# Designing a minibinder against an Hpt domain-containing protein from Nitratireductor

Target: MEHLTRQTLGDKALATEVLKLFQTQTLGLVDRMEAADIRNRRELAHALVGSARGIGAFRVAECAARIEKGETGPGEIMHLSSLIDEVHEFISSLS

Starting design, the first current lead: SPRERLERAFRRDSLRRLIIDFLRFPVVLRETDGDENSEREERENELMARIFRRLGRAHPEVYEALAAEVAEDPELAELVAAIFDD

Co-folded model of the target and the binder:
């Protein structure tokens, strides 16, 4: 939250809307990555790195970056899933 | 102070880039999703429209810089038009 609040010029209302957008965009994303071929999975991971860094979800971004580089064992996908779940719970707690 | 002015300009530029990233993210999702999740797309467009309205009211310098960038980039212009095209 602190990082995103700075990125949104101290505007907490704006920061909250950006977080809700991230939550919406990442619903079911891990399931899509699991179903995708390697090329589409890398594209999804690349997009997630950018948006996760933007909101300050750096653990999500780091995990997504490893997946983008081809580190796609079941452990990495499950780790990403748990990290996204943590972010979703945080965003839901803001309401 | 000159340092504070530079820091504010940097933060405004960072916010503009953040919004651009979120404009482009749905494109990647649609290409890989096959457009079966129109409710998610409608929710995304609703949230982005609220973000643009907030920017216009509370952060006009960022909004104007974003609008200028959108005007120079046909791909971004198409994305923004889709957000407001009901």
């Amino acid at each position: 939250m602190e990082h995103l609040t700075r990125q949104t010029l101290g505007d907490k209302a704006l920061a909250t809307e950006v977080l809700k957008l991230f939550q919406t965009q990442t619903l079911g994303l891990v399931d899509r990555m699991e179903a995708a071929d390697i090329r589409n999975r890398r594209e999804l991971a690349h997009a997630l790195v950018g948006s996760a860094r933007g909101i300050g979800a750096f653990r999500v971004a780091e995990c997504a970056a490893r997946i983008e580089k081809g580190e796609t064992g079941p452990g990495e996908i499950m780790h990403l899933s748990s990290l996204i779940d943590e972010v979703h719970e945080f965003i839901s707690s803001l309401s | 102070s000159p340092r504070e002015r530079l820091e504010r300009a940097f933060r405004r530029d960072s916010l503009r880039r953040l919004i651009i990233d979120f404009l482009r993210f749905p494109v990647v999702l649609r290409e890989t999703d096959g457009d079966e999740n129109s409710e998610r797309e409608e929710r995304e467009n609703e949230l982005m429209a609220r973000i643009f309205r907030r920017l216009g009211r509370a952060h006009p310098e960022v909004y104007e810089a974003l609008a200028a960038e959108v005007a120079e980039d046909p791909e971004l212009a198409e994305l923004v038009a889709a957000i407001f095209d009901d």

Every structure described here is computed, and every stated effect on binding comes from a structure prediction model, not from a laboratory test.

## The target-facing side of helix 1

The first variant evaluated carries F22H, E44D and L55A. It is predicted to bind far more weakly than the current lead, which stays in place. In the lead, the binder's F22, on helix 1, packs against the target's V18, L21, F22, Q25, S51 and I55, and its backbone hydrogen-bonds to the target's Q25. On helix 2, E44 packs on the target's L21 and Q25, while L55 only grazes L14. With the changes, the model no longer settles on a trustworthy placement, so there are no new contacts to read. A likely contributor is histidine, smaller and more polar than phenylalanine in a largely nonpolar site, but the three changes cannot be separated.

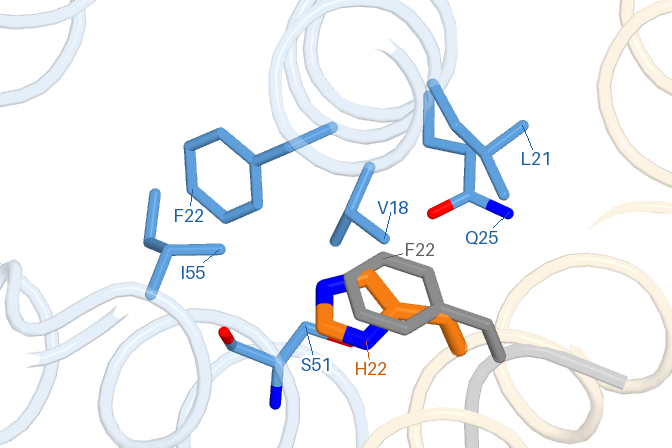
Close-up of F22H with the target's V18, L21, F22, Q25, S51 and I55; the old side chain is gray, the new one orange and the target's residues blue. These views use one predicted model apiece and draw its polar contacts as dashes; the discussion ignores those that don't recur across predictions.

Computed for L29K, L55T and V62F together: far weaker binding to the target, so the lead is unchanged. The binder's L29, late in helix 1, packs on the target's Q25. L55 on helix 2 and V62 on helix 3 sit at the margin, lightly touching the target's L14 and L9. Once again the predicted placement is lost, and the new side chains cannot be assigned contacts. Lysine may be the costliest of the three, since it brings a positive charge close to the target's R32, but no variant tests it alone.

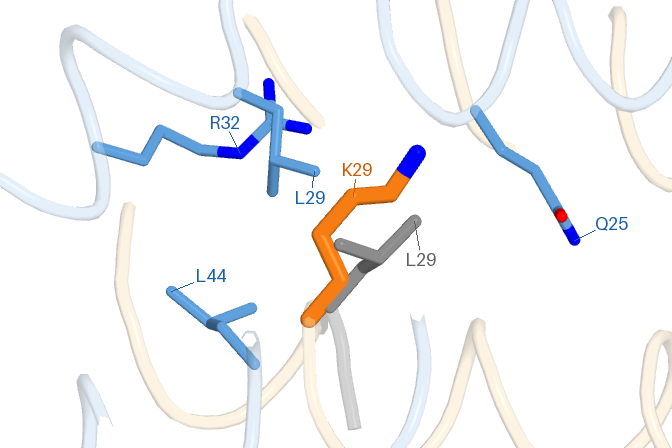
Close-up of L29K with the target's Q25, L29, R32 and L44.

If R12L, F25T and A58Y go ahead, the current lead is expected to be roughly matched as a binder of the target, and it is kept. F25, one turn along helix 1 from F22, packs on the target's Q25, A47 and S51; the smaller T25 merely brushes them. Near the start of the helix, L12 now packs on the target's L9, which R12 only grazed. On helix 2, Y58 finds no lasting partner, though the binder's R54 gains packing on D11 and A13. The loop residue T32 lets go of the target's N40 and L44. The gains may offset the losses, which would suggest that the bulk of F25 is not essential.

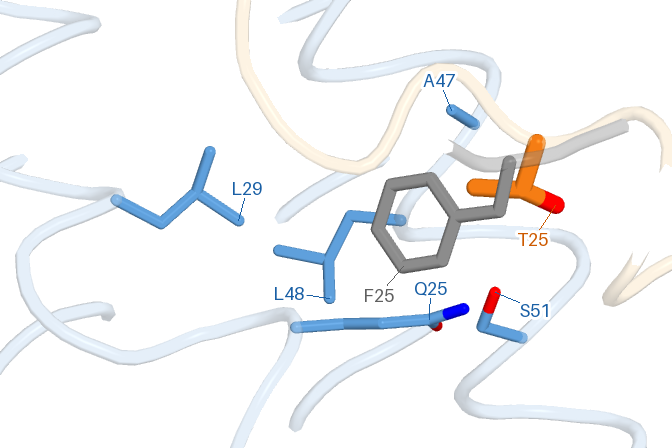
Close-up of F25T with the target's Q25, L29, A47, L48 and S51.

## Helix 2, the end of helix 1 and the outer edge

The next variant evaluated carries L29Q, E44A and L47I. It is predicted to bind more strongly than the current lead, by a clear margin, and becomes the new lead. On helix 1, L29 had only packed on the target's Q25; the side chain of Q29 hydrogen-bonds to the backbone of Q25 and also to R32. On helix 2, I47 keeps the target's K20 and L21 and adds E17, while A44 makes only light contact with L21, T24 and Q25, where E44 had packed on L21 and Q25. Some packing disappears elsewhere, including that of the binder's F22 on the target's Q25. The neutral, polar glutamine probably suits this spot, since it gains hydrogen bonds without adding charge beside R32. How much each change contributes is not resolved.

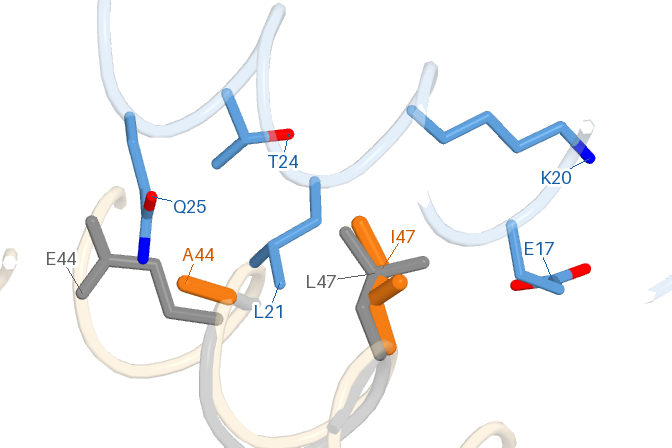
Close-up of L47I and E44A with the target's E17, K20, L21, T24 and Q25.

Computed for R12D and R43K: essentially unaltered binding to the target, and the lead stays. On helix 2, K43 packs on the target's T24 just as R43 did. On helix 1, D12 grazes the target's L9 as lightly as R12 did, despite the reversed charge. Small shifts follow elsewhere: the binder's Q29 loses its hydrogen bond to the backbone of the target's Q25, and F25 trades T26 for L29. Arginine to lysine preserves the positive charge, which may be why position 43 hardly notices.

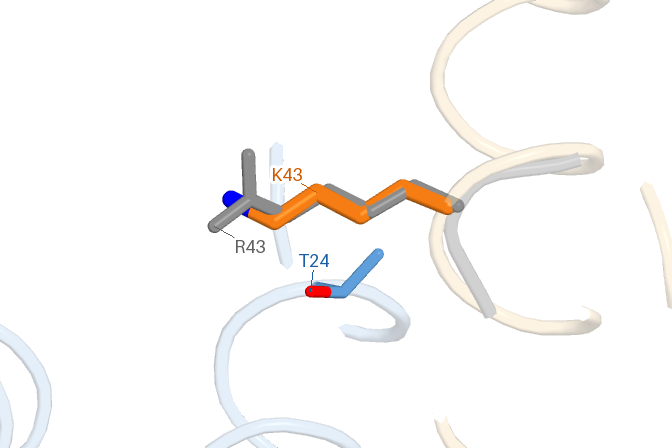
Close-up of R43K with the target's T24.

If R11Q and R12D go ahead, the current lead is predicted to be about matched as a binder of the target, so it remains. Both positions lie near the start of helix 1 and only skim the target's L9, before and after the change. Farther along the helix, F25 loses its packing on the target's T26, P26 on Q25 and V28 on L44, while R40 on helix 2 now packs on R32. Side chains that touch so little probably have little influence, whatever their charge.

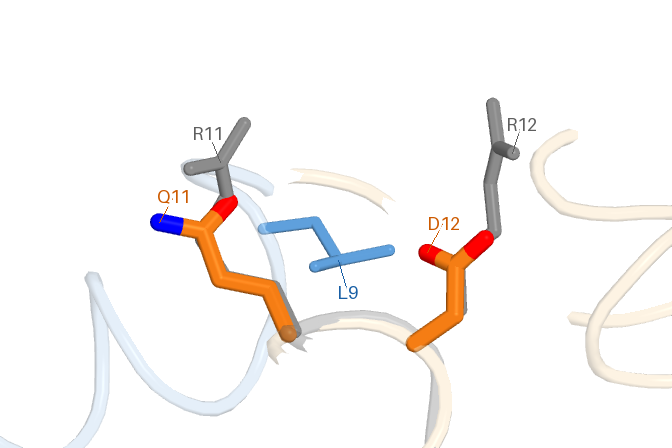
Close-up of R11Q and R12D with the target's L9.

The variant with R12V, F25Y and N37D is evaluated next. It is predicted to bind about as strongly as the current lead, which is retained. Y25 only skims the target's A47 and S51, where F25 packed on Q25, T26, A47 and S51. V12 touches the target's L9 no more than R12 did, and in the loop D37 loses the faint contact N37 had with R32. The binder's F22 regains packing on the target's Q25 but gives up its backbone hydrogen bond there, while V27 gains packing on L29 and a backbone hydrogen bond to R32. These new contacts may compensate for the poorer grip at position 25.

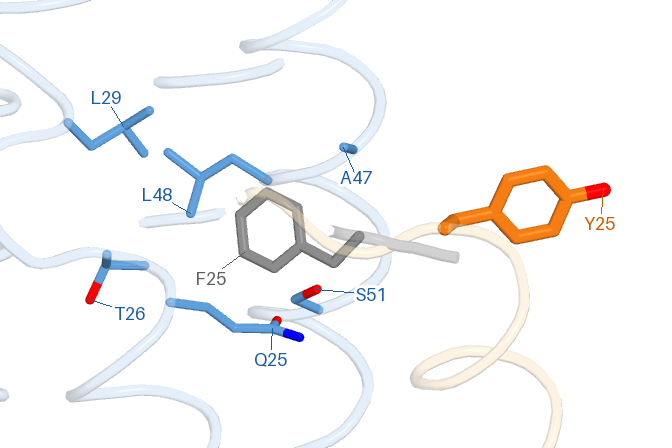
Close-up of F25Y with the target's Q25, T26, L29, A47, L48 and S51.

## Position 22 and its neighbours

Computed for F22K, R43Y and A44Q: far weaker binding to the target, and the lead is kept. F22 in the lead still packs on the target's V18, L21, F22, S51 and I55. On helix 2, R43 packs on T24 and A44 lies lightly against L21, T24 and Q25. With these changes the predicted placement becomes unreliable, and none of those contacts can be traced. Lysine puts a charge among mostly nonpolar target side chains, a plausible cause, though its two companions may share in it.

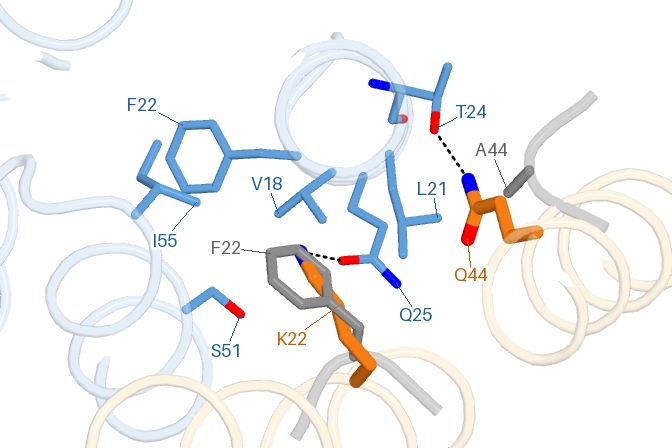
Close-up of F22K and A44Q with the target's V18, L21, F22, T24, Q25, S51 and I55.

If F22W and A44V go ahead, the current lead is predicted to remain the better binder of the target, by a clear margin. W22 still packs on the target's V18, L21, F22 and S51 and adds Q25, but it loses I55 and the backbone hydrogen bond to Q25. On helix 2, V44 makes fuller contact than A44, packing on the target's L21, T24 and Q25. The binder's Q29 drops its hydrogen bond to R32. Tryptophan is aromatic but larger than phenylalanine, so it may fit this site less well; the added packing at position 44 does not make up the difference.

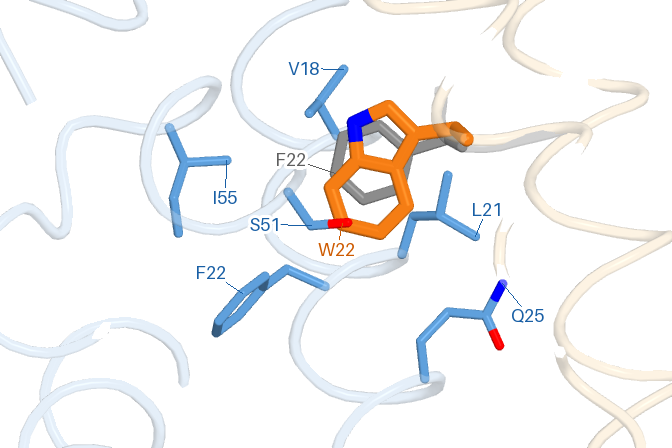
Close-up of F22W with the target's V18, L21, F22, Q25, S51 and I55.

The variant evaluated next combines F22I with R50H. It is predicted to bind more weakly than the current lead, again clearly, and the lead stands. I22 keeps packing only on the target's L21, and the backbone hydrogen bond to Q25 is gone. On helix 2, R50 forms a salt bridge with the target's E17, whereas H50 barely reaches it. New packing by the binder's D21 on G50, F25 on L29 and R54 on D11 does not compensate. Isoleucine is nonpolar but smaller than phenylalanine and has no ring, which may explain the lost packing; the missing salt bridge is an equally reasonable suspect.

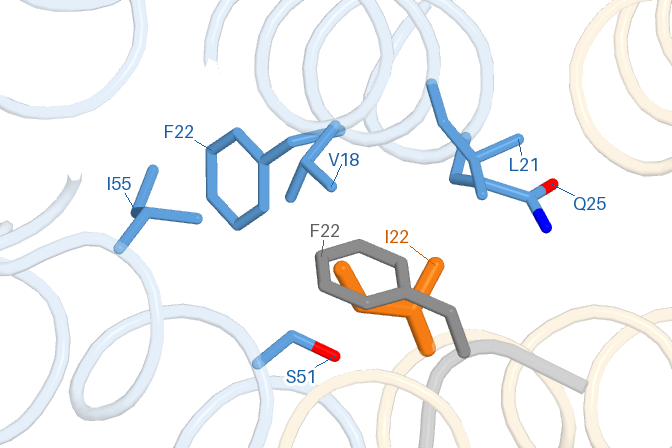
Close-up of F22I with the target's V18, L21, F22, Q25, S51 and I55.

Computed for L15Y, F22Y and R40E: far weaker binding to the target, and the lead does not change. The side chain of Y22 gains a hydrogen bond to the backbone of the target's S51, and Y22 packs on L21, F22, Q25 and S51, but it loses V18, I55 and the backbone hydrogen bond to Q25. Earlier on helix 1, Y15 gives up the target's L9 and picks up Q7. On helix 2, E40 barely touches T24 and L27. Tyrosine's added polarity may suit position 22 poorly despite the new hydrogen bond. The contacts do not show which change costs most.

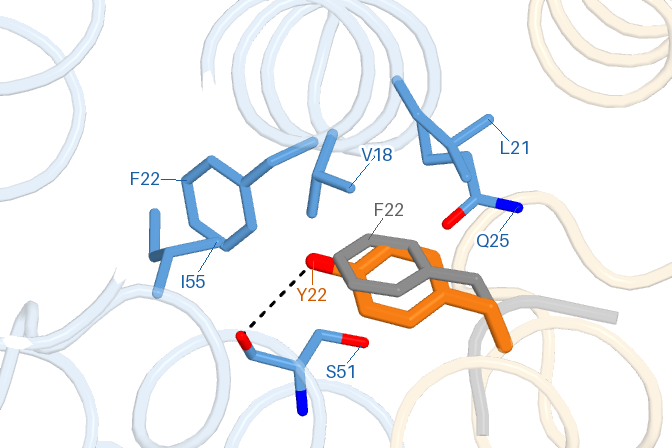
Close-up of F22Y with the target's V18, L21, F22, Q25, S51 and I55.

## Position 25 and the facing part of helix 2

If R11E and F25M go ahead, the current lead is expected to be about matched as a binder of the target, and it keeps its place. M25 packs on the target's Q25 and A47 but gives up T26 and S51. E11 remains at the edge, lightly touching Q7 and L9. On helix 2, R40 shifts its packing from the target's T24 to L27. Methionine is also large and nonpolar, which may be enough to preserve part of F25's role.

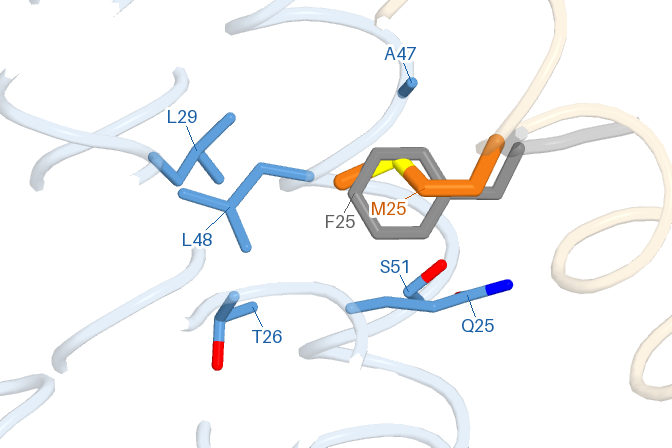
Close-up of F25M with the target's Q25, T26, L29, A47, L48 and S51.

The variant with R40W and A44R, both on helix 2, is evaluated next. It is predicted to bind about as strongly as the current lead, so nothing is carried forward. R40 packs on the target's T24 and lies near R32, a pairing of like charges; W40 packs on L27 instead. R44 packs on Q25, where A44 had only light contacts. On helix 1, F25 loses the target's T26 and V28 loses E43. Removing the like charge near R32 could help, but any benefit seems to be balanced by losses elsewhere.

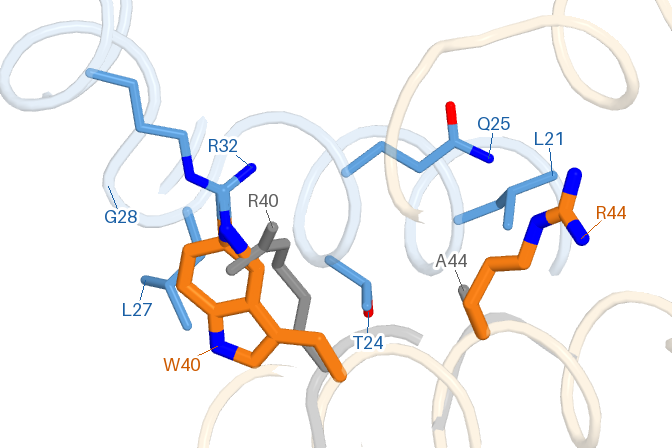
Close-up of R40W and A44R with the target's L21, T24, Q25, L27, G28 and R32.

Computed for V28F and M48W: practically unaltered binding to the target, and the lead remains. Near the end of helix 1, V28 packs on the target's E43 and L44; F28 leaves both and only brushes R32. On helix 2, W48 packs on L21 just as M48 did. The binder's R50 gains packing on the target's E17 and R11 on L9, while Q29 loses its hydrogen bond to the backbone of Q25. The larger phenylalanine may be too bulky to keep valine's contacts, with the gains elsewhere covering the loss.

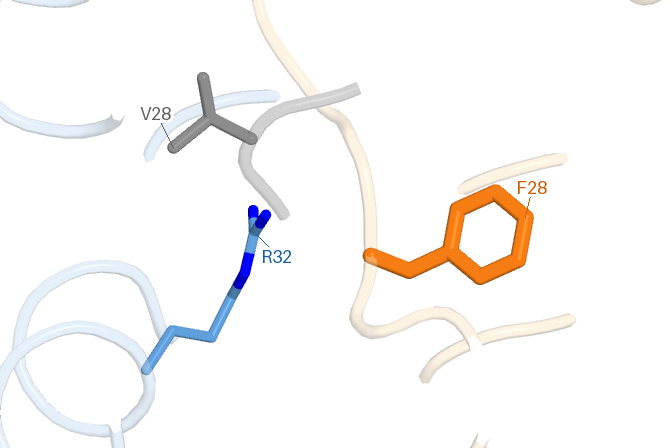
Close-up of V28F with the target's R32, the old binder laid onto the new pose.

If F25Y, R40Y and V62A go ahead, the current lead is predicted to remain by far the better binder of the target. Y25 packs only on the target's A47. Y40, on helix 2, packs on L27 and leaves T24, and A62 on helix 3 grazes L9 just as V62 did. The binder's F22 loses its backbone hydrogen bond to Q25 but gains packing on that residue. The contacts do not explain so large a drop: F25Y sits in an earlier variant that holds level, and R40W makes a similar move to L27 without a penalty.

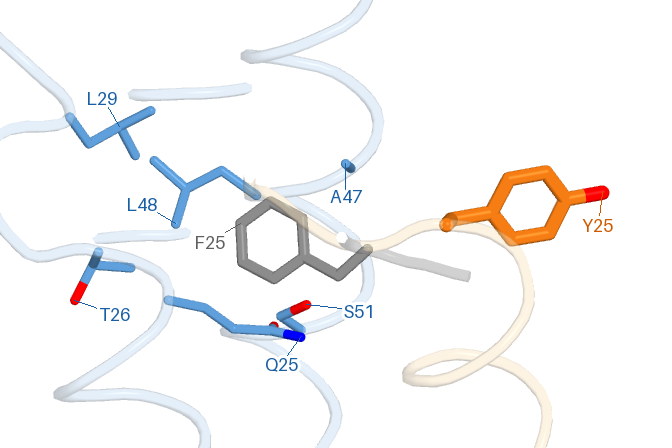
Close-up of F25Y with the target's Q25, T26, L29, A47, L48 and S51.

## Helix 1 beside G50 and Q25

The variant evaluated here carries D21N and P26Q, both on helix 1. It is predicted to bind far more strongly than the current lead and replaces it. D21 had only brushed the target's G50 and S51; N21 packs on G50, and its side chain hydrogen-bonds to that residue's backbone. P26 had packed on the target's Q25, and Q26 hydrogen-bonds to it. Nearby, the binder's F25 adds packing on L29 and V28 on A47, and on helix 2 R54 adds A13. Neutral, polar side chains probably suit this stretch because they can hydrogen-bond to the target without bringing a charge. The two changes arrive together, so their shares are unknown.

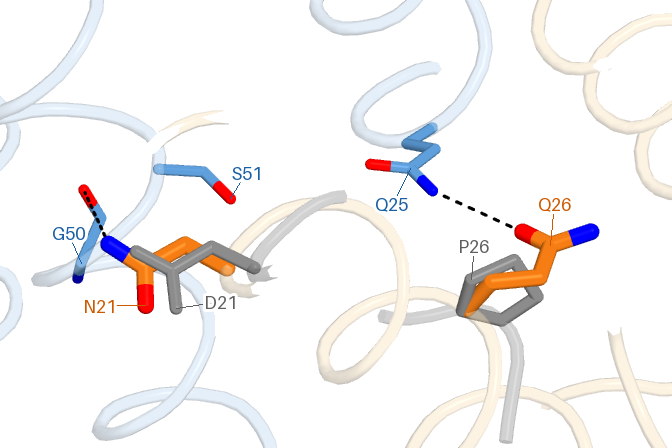
Close-up of D21N and P26Q with the target's Q25, G50 and S51.

## The final design

The last lead is the best design overall, predicted to bind far more strongly than the starting one. It differs by D21N, P26Q, L29Q, E44A and L47I.

Final design: SPRERLERAFRRDSLRRLIINFLRFQVVQRETDGDENSEREERANEIMARIFRRLGRAHPEVYEALAAEVAEDPELAELVAAIFDD

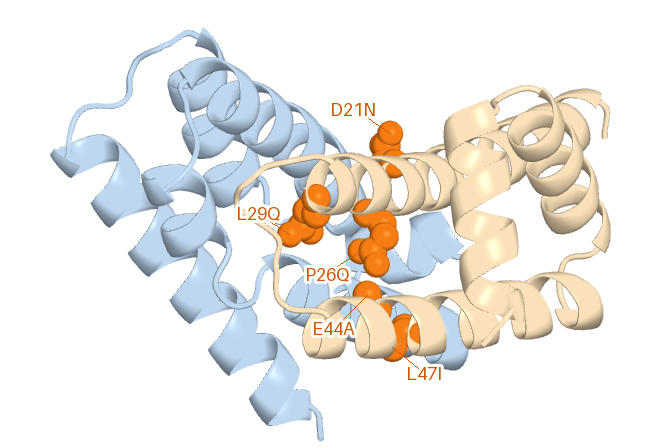
The whole final complex, with the target in pale blue, the binder in pale orange and the side chains that differ from the start as orange spheres.

## What this target wants from a binder

The predictions favor phenylalanine at position 22 of the binder, set among the target's V18, L21, F22, S51 and I55. Histidine, lysine, tryptophan, isoleucine and tyrosine all appear in weaker variants, though always alongside other changes. Position 25 is more forgiving: threonine, methionine and, in one of two variants, tyrosine hold level.

Around this center, the predictions favor neutral side chains that can hydrogen-bond: N21 to the target's G50, Q26 to Q25, and Q29 to Q25 and R32. Lysine at position 29 is best avoided, although it was tried only in company.

On helix 2, they favor nonpolar I47 against the target's K20 and L21, and a small A44 works well beside it, though arginine at 44 also holds level. R50 is worth keeping for its salt bridge with E17, since its one replacement belongs to a weaker variant. L15, I51, R54 and H59 also make contacts in the final design; of these, only L15 was changed, in a variant that fares much worse, so the importance of the other three is untested.

Positions 11 and 12, at the edge near the target's L9, tolerate changes of charge and offer little leverage. The larger predicted gains come with new hydrogen bonds close to the center, made while F22 stays in place.